Biochemist: The target here is a DUF5634 family protein from Bacillales, and its binding site poses a mixed chemical problem. A helix offers arginines, lysine, glutamine and a greasy patch, while the neighbouring strands carry a run of glutamates beside valine, isoleucine and threonine. A binder must match both charges and still bury its oily side chains. The target's sequence is this: MEFQSREEVIRDLQKQMPSIMDEFDVEEIGVYEEEGEGNHYYMGYTVRKNGHVYMINTPYVKNDKKELTQAEETWTIQEEEGESKGYRSLNEVFQKINEKTLH
The starting binder is an antibody Fv, with its heavy chain as HC and its light chain as LC, each numbered straight through from its first residue: VH: QVQLVESGPEMRKPGESLKISCKTSGYRLVNEYIAWVRQLPGKGLQWMGIISLYDSDARYHPSVQGHVTMSTDSSLTTAYLQWSSLKASDTGIYYCARLIGSRDGFFYVASWGQGTLVTVSS VL: DIQLTQSPDSLAVSLGERATINCKSSQSLYSSDYNINFLAWYQHKSGQPPKLLFFWASRRKSGVSDRFSGSGSGTDFTLTIDNLQAEDVALYYCQHNLGGKGNFGQGTKLEIK

The predicted pose of the binder on its target:
Amino acid sequence: MEFQSREEVIRDLQKQMPSIMDEFDVEEIGVYEEEGEGNHYYMGYTVRKNGHVYMINTPYVKNDKKELTQAEETWTIQEEEGESKGYRSLNEVFQKINEKTLH
Amino acid sequence: QVQLVESGPEMRKPGESLKISCKTSGYRLVNEYIAWVRQLPGKGLQWMGIISLYDSDARYHPSVQGHVTMSTDSSLTTAYLQWSSLKASDTGIYYCARLIGSRDGFFYVASWGQGTLVTVSS
Amino acid sequence: DIQLTQSPDSLAVSLGERATINCKSSQSLYSSDYNINFLAWYQHKSGQPPKLLFFWASRRKSGVSDRFSGSGSGTDFTLTIDNLQAEDVALYYCQHNLGGKGNFGQGTKLEIK
Repeated sequence: MEFQSREEVIRDLQKQMPSIMDEFDVEEIGVYEEEGEGNHYYMGYTVRKNGHVYMINTPYVKNDKKELTQAEETWTIQEEEGESKGYRSLNEVFQKINEKTLH
Repeated sequence: QVQLVESGPEMRKPGESLKISCKTSGYRLVNEYIAWVRQLPGKGLQWMGIISLYDSDARYHPSVQGHVTMSTDSSLTTAYLQWSSLKASDTGIYYCARLIGSRDGFFYVASWGQGTLVTVSS
Repeated sequence: DIQLTQSPDSLAVSLGERATINCKSSQSLYSSDYNINFLAWYQHKSGQPPKLLFFWASRRKSGVSDRFSGSGSGTDFTLTIDNLQAEDVALYYCQHNLGGKGNFGQGTKLEIK
């Protein structure tokens, strides 16, 4: 289990943004983070696609030094109407988002 | 869609104070910054500085350091630009811009405000 | 301090022709950490806010015509406008944002010949 600083996790997420914008044709992308209860932390992206906003994130845990490691390797999609969990990759996340926008 | 709404036009005399605002709306992005960019009469666009919407850390361009103050509200949804003592040379249009990125220059523009006209004359 | 110098300061181009605007940086804008160049291009028409055309040197902002292209790396960058239209009359600026500073070039005025 490898721990990273919050800043290192943000940099790793940002490094993927150009390829995410290319591969999934998103309009806007930014880093999403939210502190949870106890030692839980959530990090990922906020994206705008086809006029809709989605928060897509994975859970992290903090150690005593406030460093982060992934608690699970699955993504959650959050939007104003609710959330769905259990996506194993960004490909699965965006396949689901595309279904919502294409019908 | 995230929108930036700036406060309305202002008229002031030299030496007066002023605080203008840039309100964000839409969805919350915790890694966002507001830049202030101005255009003085007959001049090009000038970067004034940047403030973080999540911790209020501000960085100023040297040309305006000490002359203006950038701040945020307690909810971190509104950015402010203020002068304690305006000069006639401050007359211009002031834009806020929402940036997404990091402190090391990984920025791109998400949206611009409509601009605030500030007129400073006797 | 990173300085951006645009050339030319102004140009006039006939409708349907190509306009070319250059931006030279006093220091490299390339980041190996992100594998991108920290340079943006803007169009600014009177009475409107600036409009982002390109970020990361060559990535087109959504909604920008494919007649526009951005290219270059390191210290030398180019904005090209093909098949020039009347609505392209504007001021054009490059901007760096390396190191958290967002200095603009001096601007280039584009007019119809």

Structural biologist: One caution before the mutants. Nothing here is measured: the structures are modelled, and each effect comes from comparing how a structure prediction model scores the interfaces. The starting design is the first baseline.

Biochemist: Take a double mutant in the heavy chain, with isoleucine in place of Leu29 in CDR-H1 and lysine in place of Arg98 in CDR-H3. Is its predicted binding diminished?

Structural biologist: Yes, diminished in the prediction, so the baseline stays. Leu29 packs on the target's Thr46, whereas Ile29 only grazes Thr46 and Val31. Arg98 forms a salt bridge with the target's Glu28, and Lys98 finds no lasting partner. LC Lys61 picks up a salt bridge to Glu28, but HC Tyr108 loses its packing on the target's Ile29. Lysine keeps the positive charge but not the contact; the two mutations can't be judged separately.

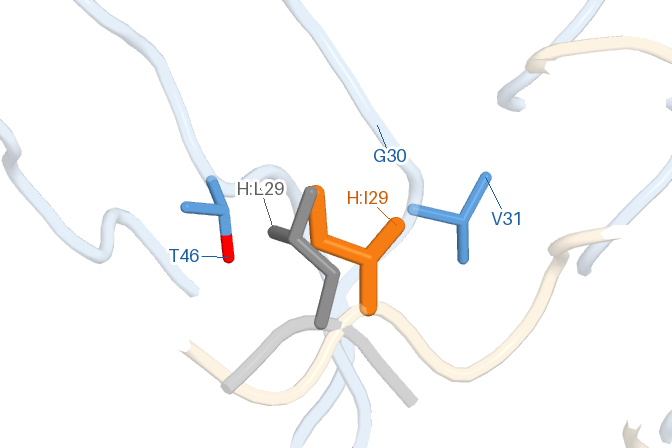
Close-up of HC isoleucine (orange) in place of Leu29 (gray), with the target's Gly30, Val31 and Thr46 in blue. Each close-up shows one of several predicted models, with close polar atoms joined by dashes; the text goes by what most predictions agree on, which may be fewer bonds.

Biochemist: True or false: HC arginine in place of Leu29, together with glutamine in place of Tyr54 in CDR-H2, would boost the predicted affinity?

Structural biologist: False; the computed affinity stays about level, and neither mutation is kept. Arg29 gives up Leu29's packing on Thr46 for slight contact with Val31 and Thr46. Residue 54 lies at the edge of the interface, lightly touching the target's Arg6 as either tyrosine or glutamine. Little contact is at stake there, which may be why little changes.

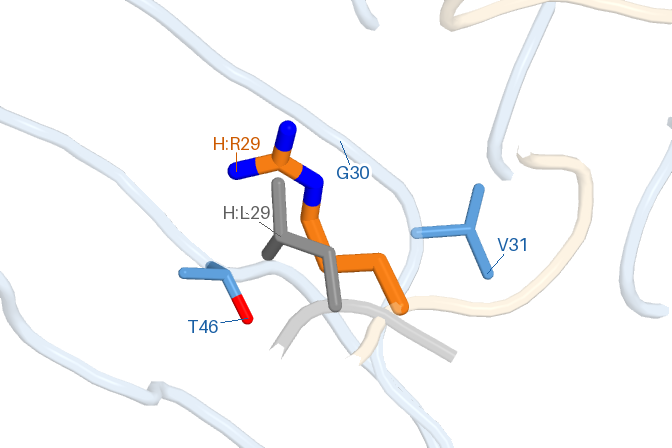
Close-up of HC arginine in place of Leu29, with the target's Gly30, Val31 and Thr46.

Biochemist: Next door in CDR-H1, HC arginine replaces Val30. Pick the right word for the predicted binding: stronger or weaker?

Structural biologist: Stronger, by prediction, and this mutant becomes the baseline. Val30 packs on the target's Glu33. Arg30 instead makes a salt bridge with Glu34 and packs on Tyr32 and Met55. The binder also shifts: HC Tyr27 gains a backbone hydrogen bond to Arg48 and HC Leu29 packs on Val53, while HC Gly101 loses its backbone hydrogen bond to Gln14. The new pairing of opposite charges probably helps, though the shift blurs its share.

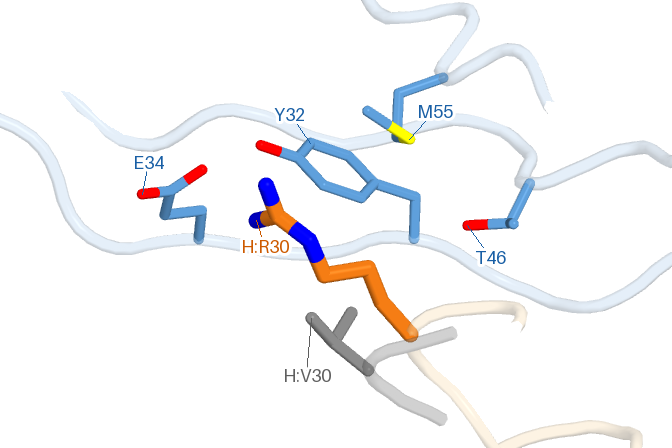
Close-up of HC arginine in place of Val30, the old binder laid onto the new pose, with the target's Tyr32, Glu34, Thr46 and Met55.

Biochemist: Now the light chain: tryptophan in place of LC Phe55, a framework residue. Is the predicted binding diminished?

Structural biologist: Yes, greatly diminished in the model, so Phe55 stays. Both aromatic rings pack on the target's Met21, so that contact doesn't explain the drop. What disappears is a hydrogen bond from HC Ser102 to the target's Gln14. Tryptophan's larger size may disturb the neighbourhood, but the contacts only hint at it.

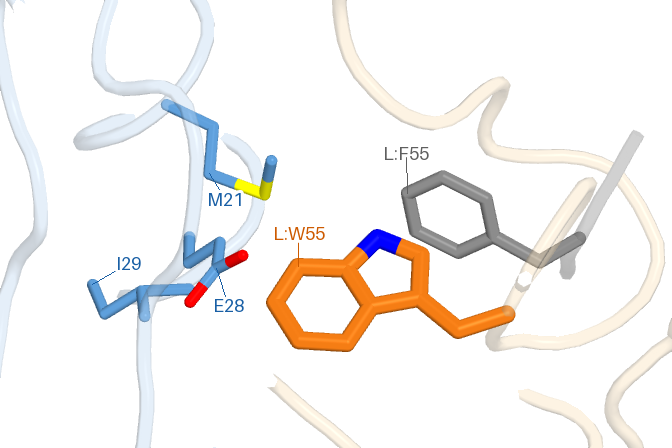
Close-up of LC tryptophan in place of Phe55, with the target's Met21, Glu28 and Ile29.

Biochemist: True or false: on the Arg30 baseline, HC isoleucine in place of Leu29, this time alone, would raise the predicted affinity?

Structural biologist: False; the predicted affinity goes down, and Leu29 remains. In this pose Leu29 packs on the target's Glu28, Thr46, Val47 and Val53, but Ile29 reaches only Thr46 and Val53. HC Glu32 also moves away from Glu28, relieving a repulsion, yet that doesn't rescue the mutant. The two side chains are equally greasy, so the likely cause is shape: isoleucine, branched differently, covers less of the strands.

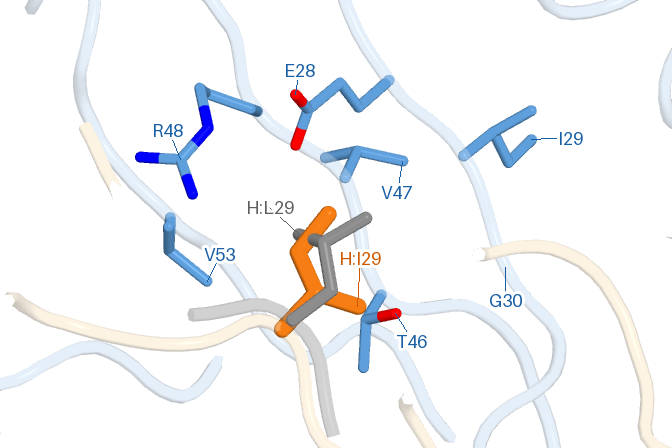
Close-up of HC isoleucine in place of Leu29 on the Arg30 baseline, with the target's Glu28, Ile29, Gly30, Thr46, Val47, Arg48 and Val53.

Biochemist: In CDR-H3, proline replaces HC Tyr108. Stronger or weaker predicted binding?

Structural biologist: Weaker, and by a wide margin in the prediction; the baseline holds. The side chain of Tyr108 hydrogen-bonds to the backbone of the target's Ile29. With Pro108 the model can't settle on a trustworthy arrangement, so its contacts can't be read. Proline has neither a hydroxyl group nor an aromatic ring, which plausibly accounts for the loss.

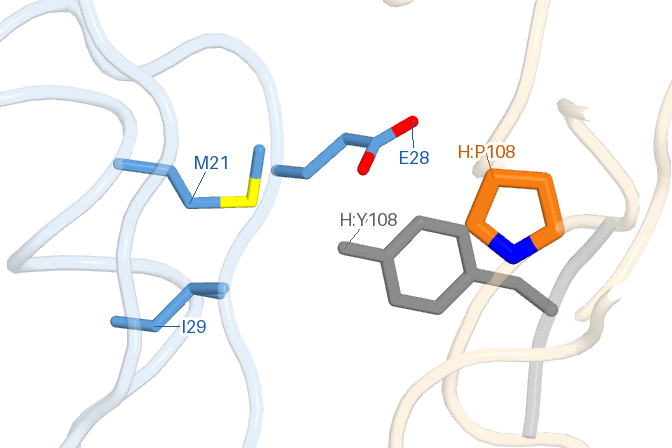
Close-up of HC proline in place of Tyr108, with the target's Met21, Glu28 and Ile29.

Biochemist: Also in CDR-H3, isoleucine replaces HC Gly101. Is the predicted binding diminished?

Structural biologist: Yes, severely, according to the model, and glycine is retained. Gly101 shares a backbone-to-backbone hydrogen bond with the target's Val31. For Ile101 the predicted placement is too uncertain to interpret. The probable problem is bulk, since glycine has no side chain to accommodate.

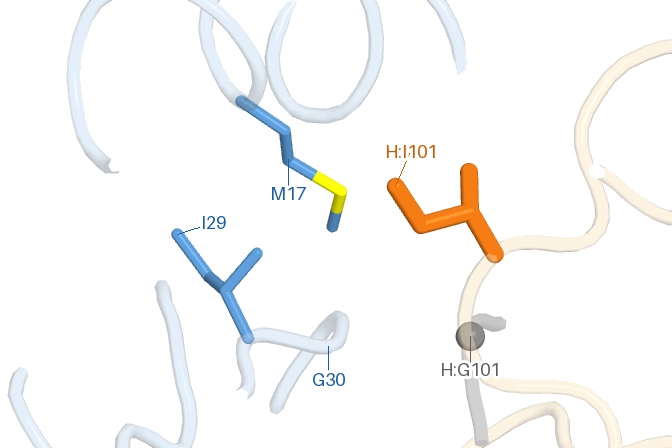
Close-up of HC isoleucine in place of Gly101, with the target's Met17, Ile29 and Gly30.

Biochemist: Methionine is longer and more flexible. True or false: in place of HC Gly101, it would boost the predicted affinity?

Structural biologist: False; the computed affinity falls, though less steeply than with isoleucine, and glycine stays. Met101 swaps the backbone bond with Val31 for one to the target's Gln14, and the binder shifts. HC Arg30 loses its salt bridge with Glu34 and packs on Glu33, while HC Leu29 trades Val53 for Gly30. Added bulk again seems the likeliest cause.

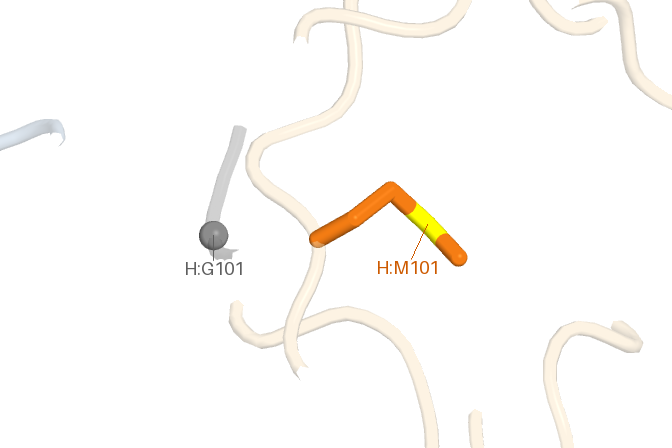
Close-up of HC methionine in place of Gly101, the old binder laid onto the new pose, with no target residue near enough to be drawn.

Biochemist: A double mutant follows: HC phenylalanine in place of Leu29 in CDR-H1, and leucine in place of Ala110 in CDR-H3. Stronger or weaker predicted binding?

Structural biologist: Stronger, as modelled, and both mutations enter the baseline. Phe29 packs on the target's Ile29, Gly30 and Thr46. Leu110 packs on Glu28, which Ala110 only brushes. In the shifted pose HC Arg30 gains a backbone-to-backbone hydrogen bond with Val31, and HC Asn31 packs on Val31. There are costs: HC Arg98 loses its salt bridge with Glu28, and HC Tyr27 its backbone bond to Arg48. Larger greasy side chains may bury more surface, but the credit can't be divided.

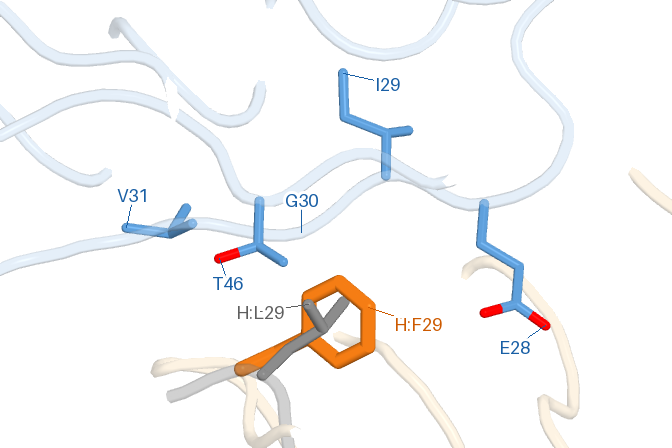
Close-up of HC phenylalanine in place of Leu29, the old binder laid onto the new pose, with the target's Glu28, Ile29, Gly30, Val31 and Thr46.

Biochemist: In CDR-L1, valine replaces LC Ile36. Is the predicted binding diminished?

Structural biologist: No, it is essentially undiminished in the prediction; with no gain either, Ile36 stays. Either side chain packs on the target's Pro18. Both are greasy, and the small difference in size seems not to matter.

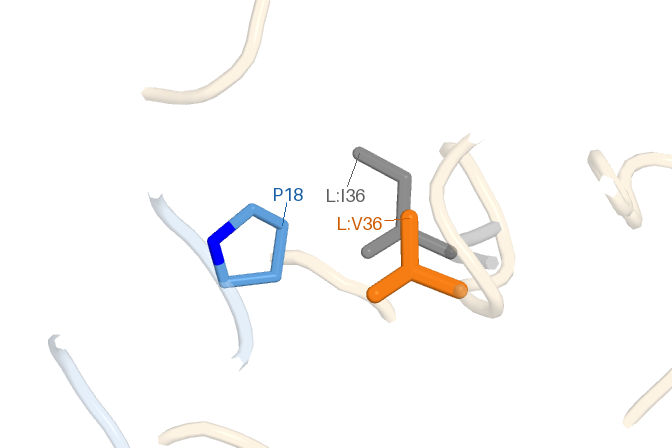
Close-up of LC valine in place of Ile36, with the target's Pro18.

Biochemist: True or false: serine in place of LC Tyr34, also in CDR-L1, would boost the predicted affinity?

Structural biologist: False; the predicted affinity drops sharply, and tyrosine is kept. Tyr34 packs on the target's Gln14 and Lys15, but Ser34 merely skims them. The binder shifts, and HC Phe29 leaves Ile29 and Gly30 for Val53. A new salt bridge between HC Asp104 and the target's Arg6 doesn't compensate. Serine is probably too small to replace the aromatic ring.

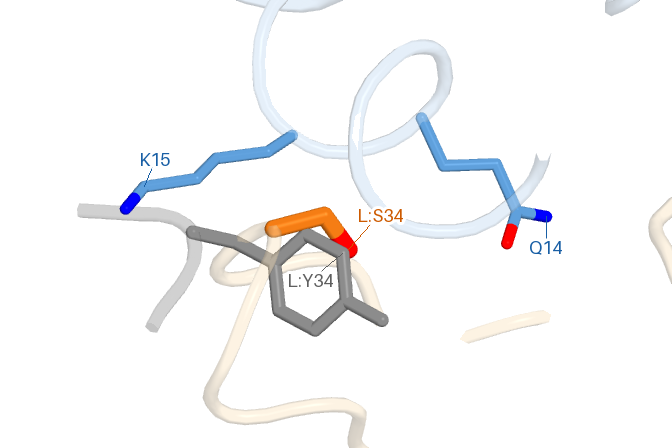
Close-up of LC serine in place of Tyr34, with the target's Gln14 and Lys15.

Biochemist: Back to HC Tyr108, now with glycine in its place. Stronger or weaker predicted binding?

Structural biologist: Much weaker in the model, so Tyr108 stays. In the current baseline it packs on the target's Met21, and its side chain hydrogen-bonds to the backbone of Ile29. Gly108 makes no lasting contact, and the binder settles in a different pose. As with proline, the likely loss is the tyrosine's ring and hydroxyl together.

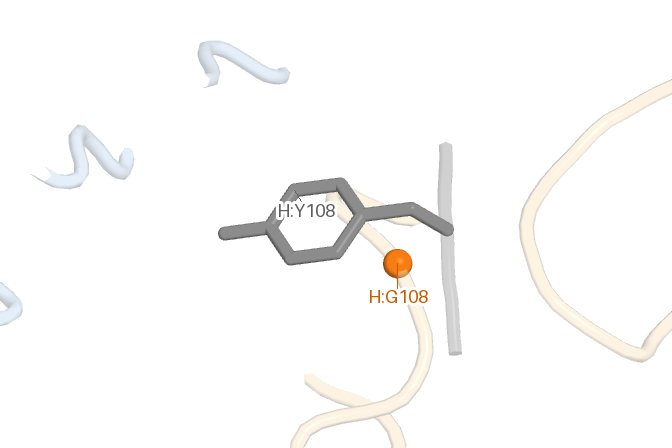
Close-up of HC glycine in place of Tyr108, the old binder laid onto the new pose, with no target residue near enough to be drawn.

Biochemist: In CDR-H1, aspartate replaces HC Asn31. Is the predicted binding diminished?

Structural biologist: No; it is enhanced in the prediction, and Asp31 joins the baseline. Asn31's side chain hydrogen-bonds to the backbone of the target's Val31 and packs on that residue. Asp31 keeps both contacts, adds a hydrogen bond to Gln14, and packs on Gln14 and Gly30. The two side chains are nearly the same size, so the carboxylate itself probably suits this polar spot better.

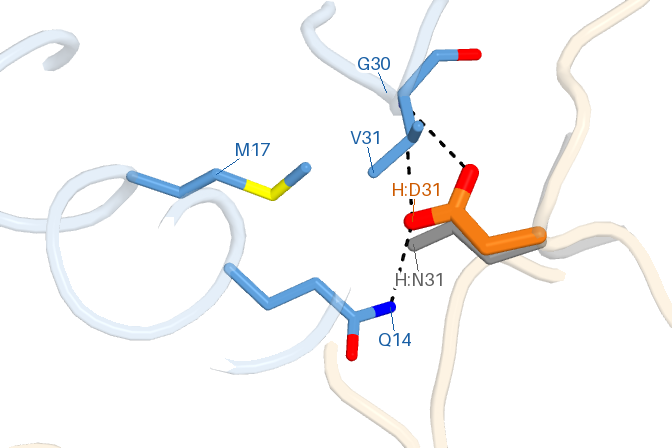
Close-up of HC aspartate in place of Asn31, with the target's Gln14, Met17, Gly30 and Val31.

Biochemist: True or false: returning asparagine in place of HC Asp31, along with asparagine in place of LC Arg59 in CDR-L2, would boost the predicted affinity?

Structural biologist: False; the modelled affinity falls a long way, and both original residues stay. Asn31 now barely meets the target's Ile10, Gln14 and Val31. Arg59 makes salt bridges with Asp22 and Asp25, and its side chain hydrogen-bonds to the backbones of Met21 and Val26; Asn59 holds none of this. Losing a positive charge beside two aspartates likely hurts, but the mutations come as a pair.

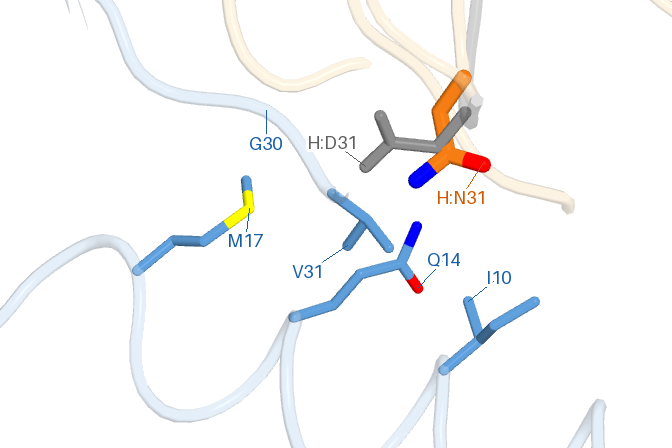
Close-up of HC asparagine in place of Asp31, with the target's Ile10, Gln14, Met17, Gly30 and Val31.

Biochemist: Another heavy-chain pair: tryptophan in place of Tyr27 in CDR-H1 and lysine in place of Leu110 in CDR-H3. Stronger or weaker predicted binding?

Structural biologist: Far weaker, the model suggests, and neither is adopted. Tyr27 hydrogen-bonds to the target's Glu28 and packs on Val53; Trp27 packs on Val53 and Met55 without that bond. Leu110 packs on Glu28, yet Lys110 hardly meets it, despite the opposite charge. HC Asp31 also stops packing on Gln14. Losing tyrosine's hydroxyl may contribute, but the shares can't be separated.

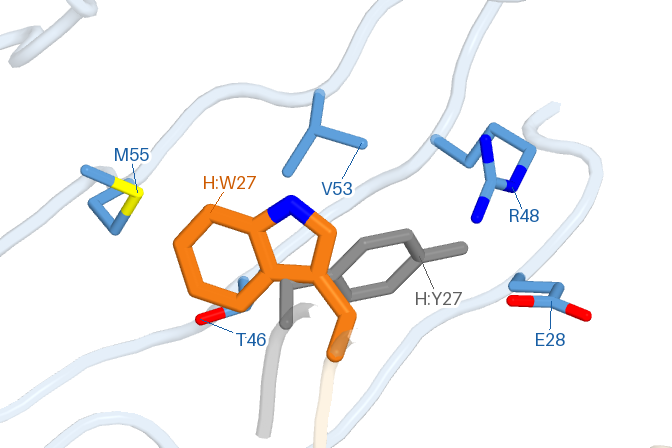
Close-up of HC tryptophan in place of Tyr27, with the target's Glu28, Thr46, Arg48, Val53 and Met55.

Biochemist: Reverse the charge in CDR-H1, with arginine in place of HC Asp31. Is the predicted binding diminished?

Structural biologist: Yes, drastically in the prediction, and aspartate stays. Asp31's contacts with Gln14, Gly30 and Val31 all go. Arg31 packs on the target's Glu35 and Gly36 and forms a salt bridge with Glu35, but the whole binder sits in a different pose. A long positive side chain probably doesn't fit where the compact aspartate does, and one new salt bridge doesn't make up for it.

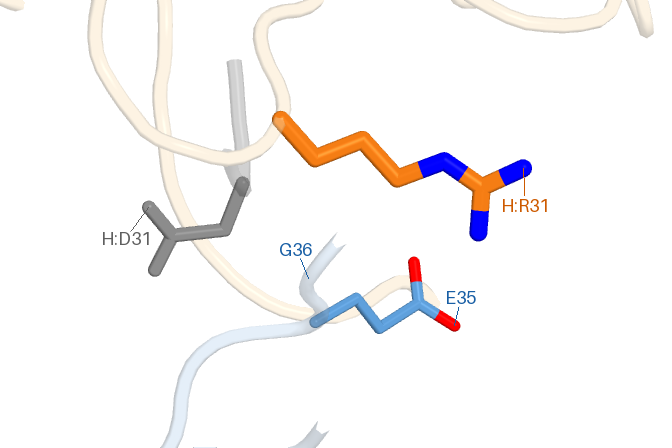
Close-up of HC arginine in place of Asp31, the old binder laid onto the new pose, with the target's Glu35 and Gly36.

Biochemist: True or false: isoleucine in place of HC Arg30 would boost the predicted affinity?

Structural biologist: False; the predicted affinity stays about level, and Arg30 is retained. Arg30 has a salt bridge with the target's Glu33 but also sits near the like-charged Arg6. Ile30 loses both, still packs on Val31 and Glu33, adds Ile10, and keeps the backbone-to-backbone bond with Val31. Greasy contact may offset the lost charge pairing in this pose.

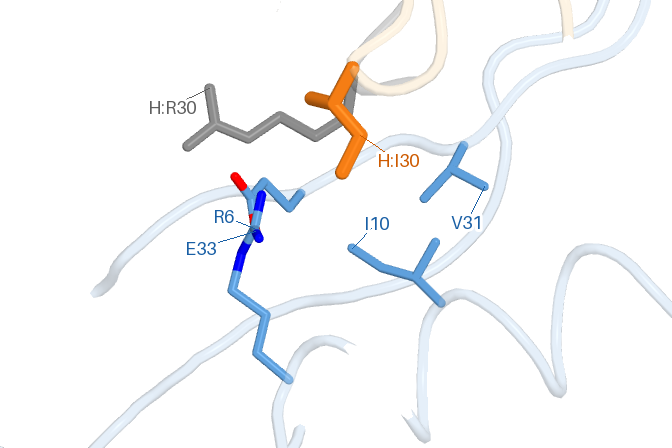
Close-up of HC isoleucine in place of Arg30, with the target's Arg6, Ile10, Val31 and Glu33.

Biochemist: Finally, proline in place of HC Gly101 in CDR-H3. Stronger or weaker predicted binding?

Structural biologist: Much weaker, by the model's reckoning, so glycine stays. Residue 101 keeps its backbone hydrogen bond to the target's Gln14, so the damage lies elsewhere: HC Asp31 loses its hydrogen bond to Gln14 and its packing there, and HC Arg103 ends up near the like-charged Arg11. Proline's bulk and rigidity are the likely culprits.

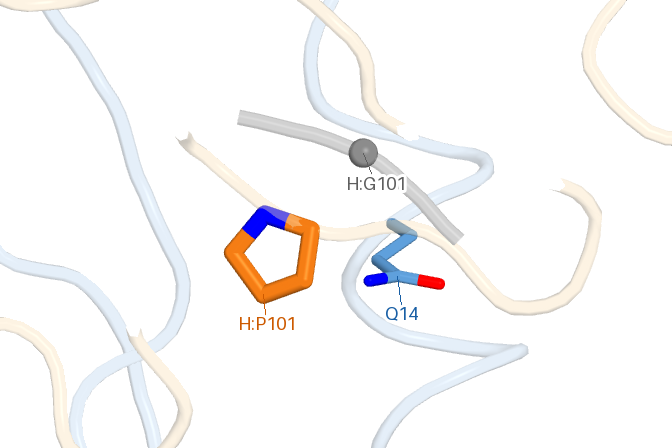
Close-up of HC proline in place of Gly101, with the target's Gln14.

Biochemist: So which design finishes as the overall best?

Structural biologist: The Asp31 baseline. It carries Phe29, Arg30, Asp31 and Leu110 in the heavy chain and an unchanged light chain, and it is predicted to bind far better than the start: VH: QVQLVESGPEMRKPGESLKISCKTSGYRFRDEYIAWVRQLPGKGLQWMGIISLYDSDARYHPSVQGHVTMSTDSSLTTAYLQWSSLKASDTGIYYCARLIGSRDGFFYVLSWGQGTLVTVSS VL: DIQLTQSPDSLAVSLGERATINCKSSQSLYSSDYNINFLAWYQHKSGQPPKLLFFWASRRKSGVSDRFSGSGSGTDFTLTIDNLQAEDVALYYCQHNLGGKGNFGQGTKLEIK

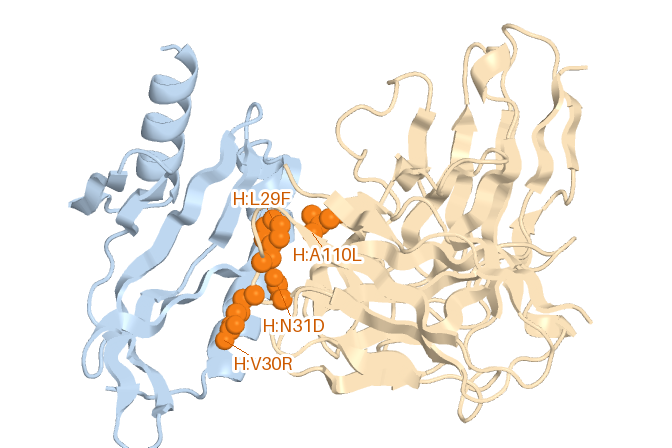
The whole final complex, with the target in pale blue, the binder in pale orange, and the side chains that differ from the start as orange spheres.

Biochemist: What, then, does this target want from a binder?

Structural biologist: The predictions favor an aromatic anchor at each edge of the helix: HC Tyr108, for Met21 and the backbone of Ile29, and LC Tyr34, over Gln14 and Lys15. Shrinking either is costly. LC Phe55 belongs on Met21, and tryptophan is no substitute. LC 36 needs only a modest greasy side chain on Pro18.

Biochemist: And CDR-H1, against the strands?

Structural biologist: HC 31 favors a compact acid; asparagine looks weaker and arginine far worse. HC 29 favors a broad greasy side chain: isoleucine falls short of leucine, while phenylalanine's gain arrives together with Leu110. HC 30 accepts arginine or isoleucine in the final pose, so a positive charge there is useful but not essential. HC Tyr27 seems worth keeping for Glu28, though it was only tested in a pair.

Biochemist: What should be avoided?

Structural biologist: Any side chain at HC 101, where isoleucine, methionine and proline all lose ground to glycine. It also seems unwise to give up LC Arg59, which faces Asp22 and Asp25, though that evidence comes from a double mutant. And a new salt bridge is no guarantee: Arg31 gains one and still fares badly, because the predicted pose around it changes.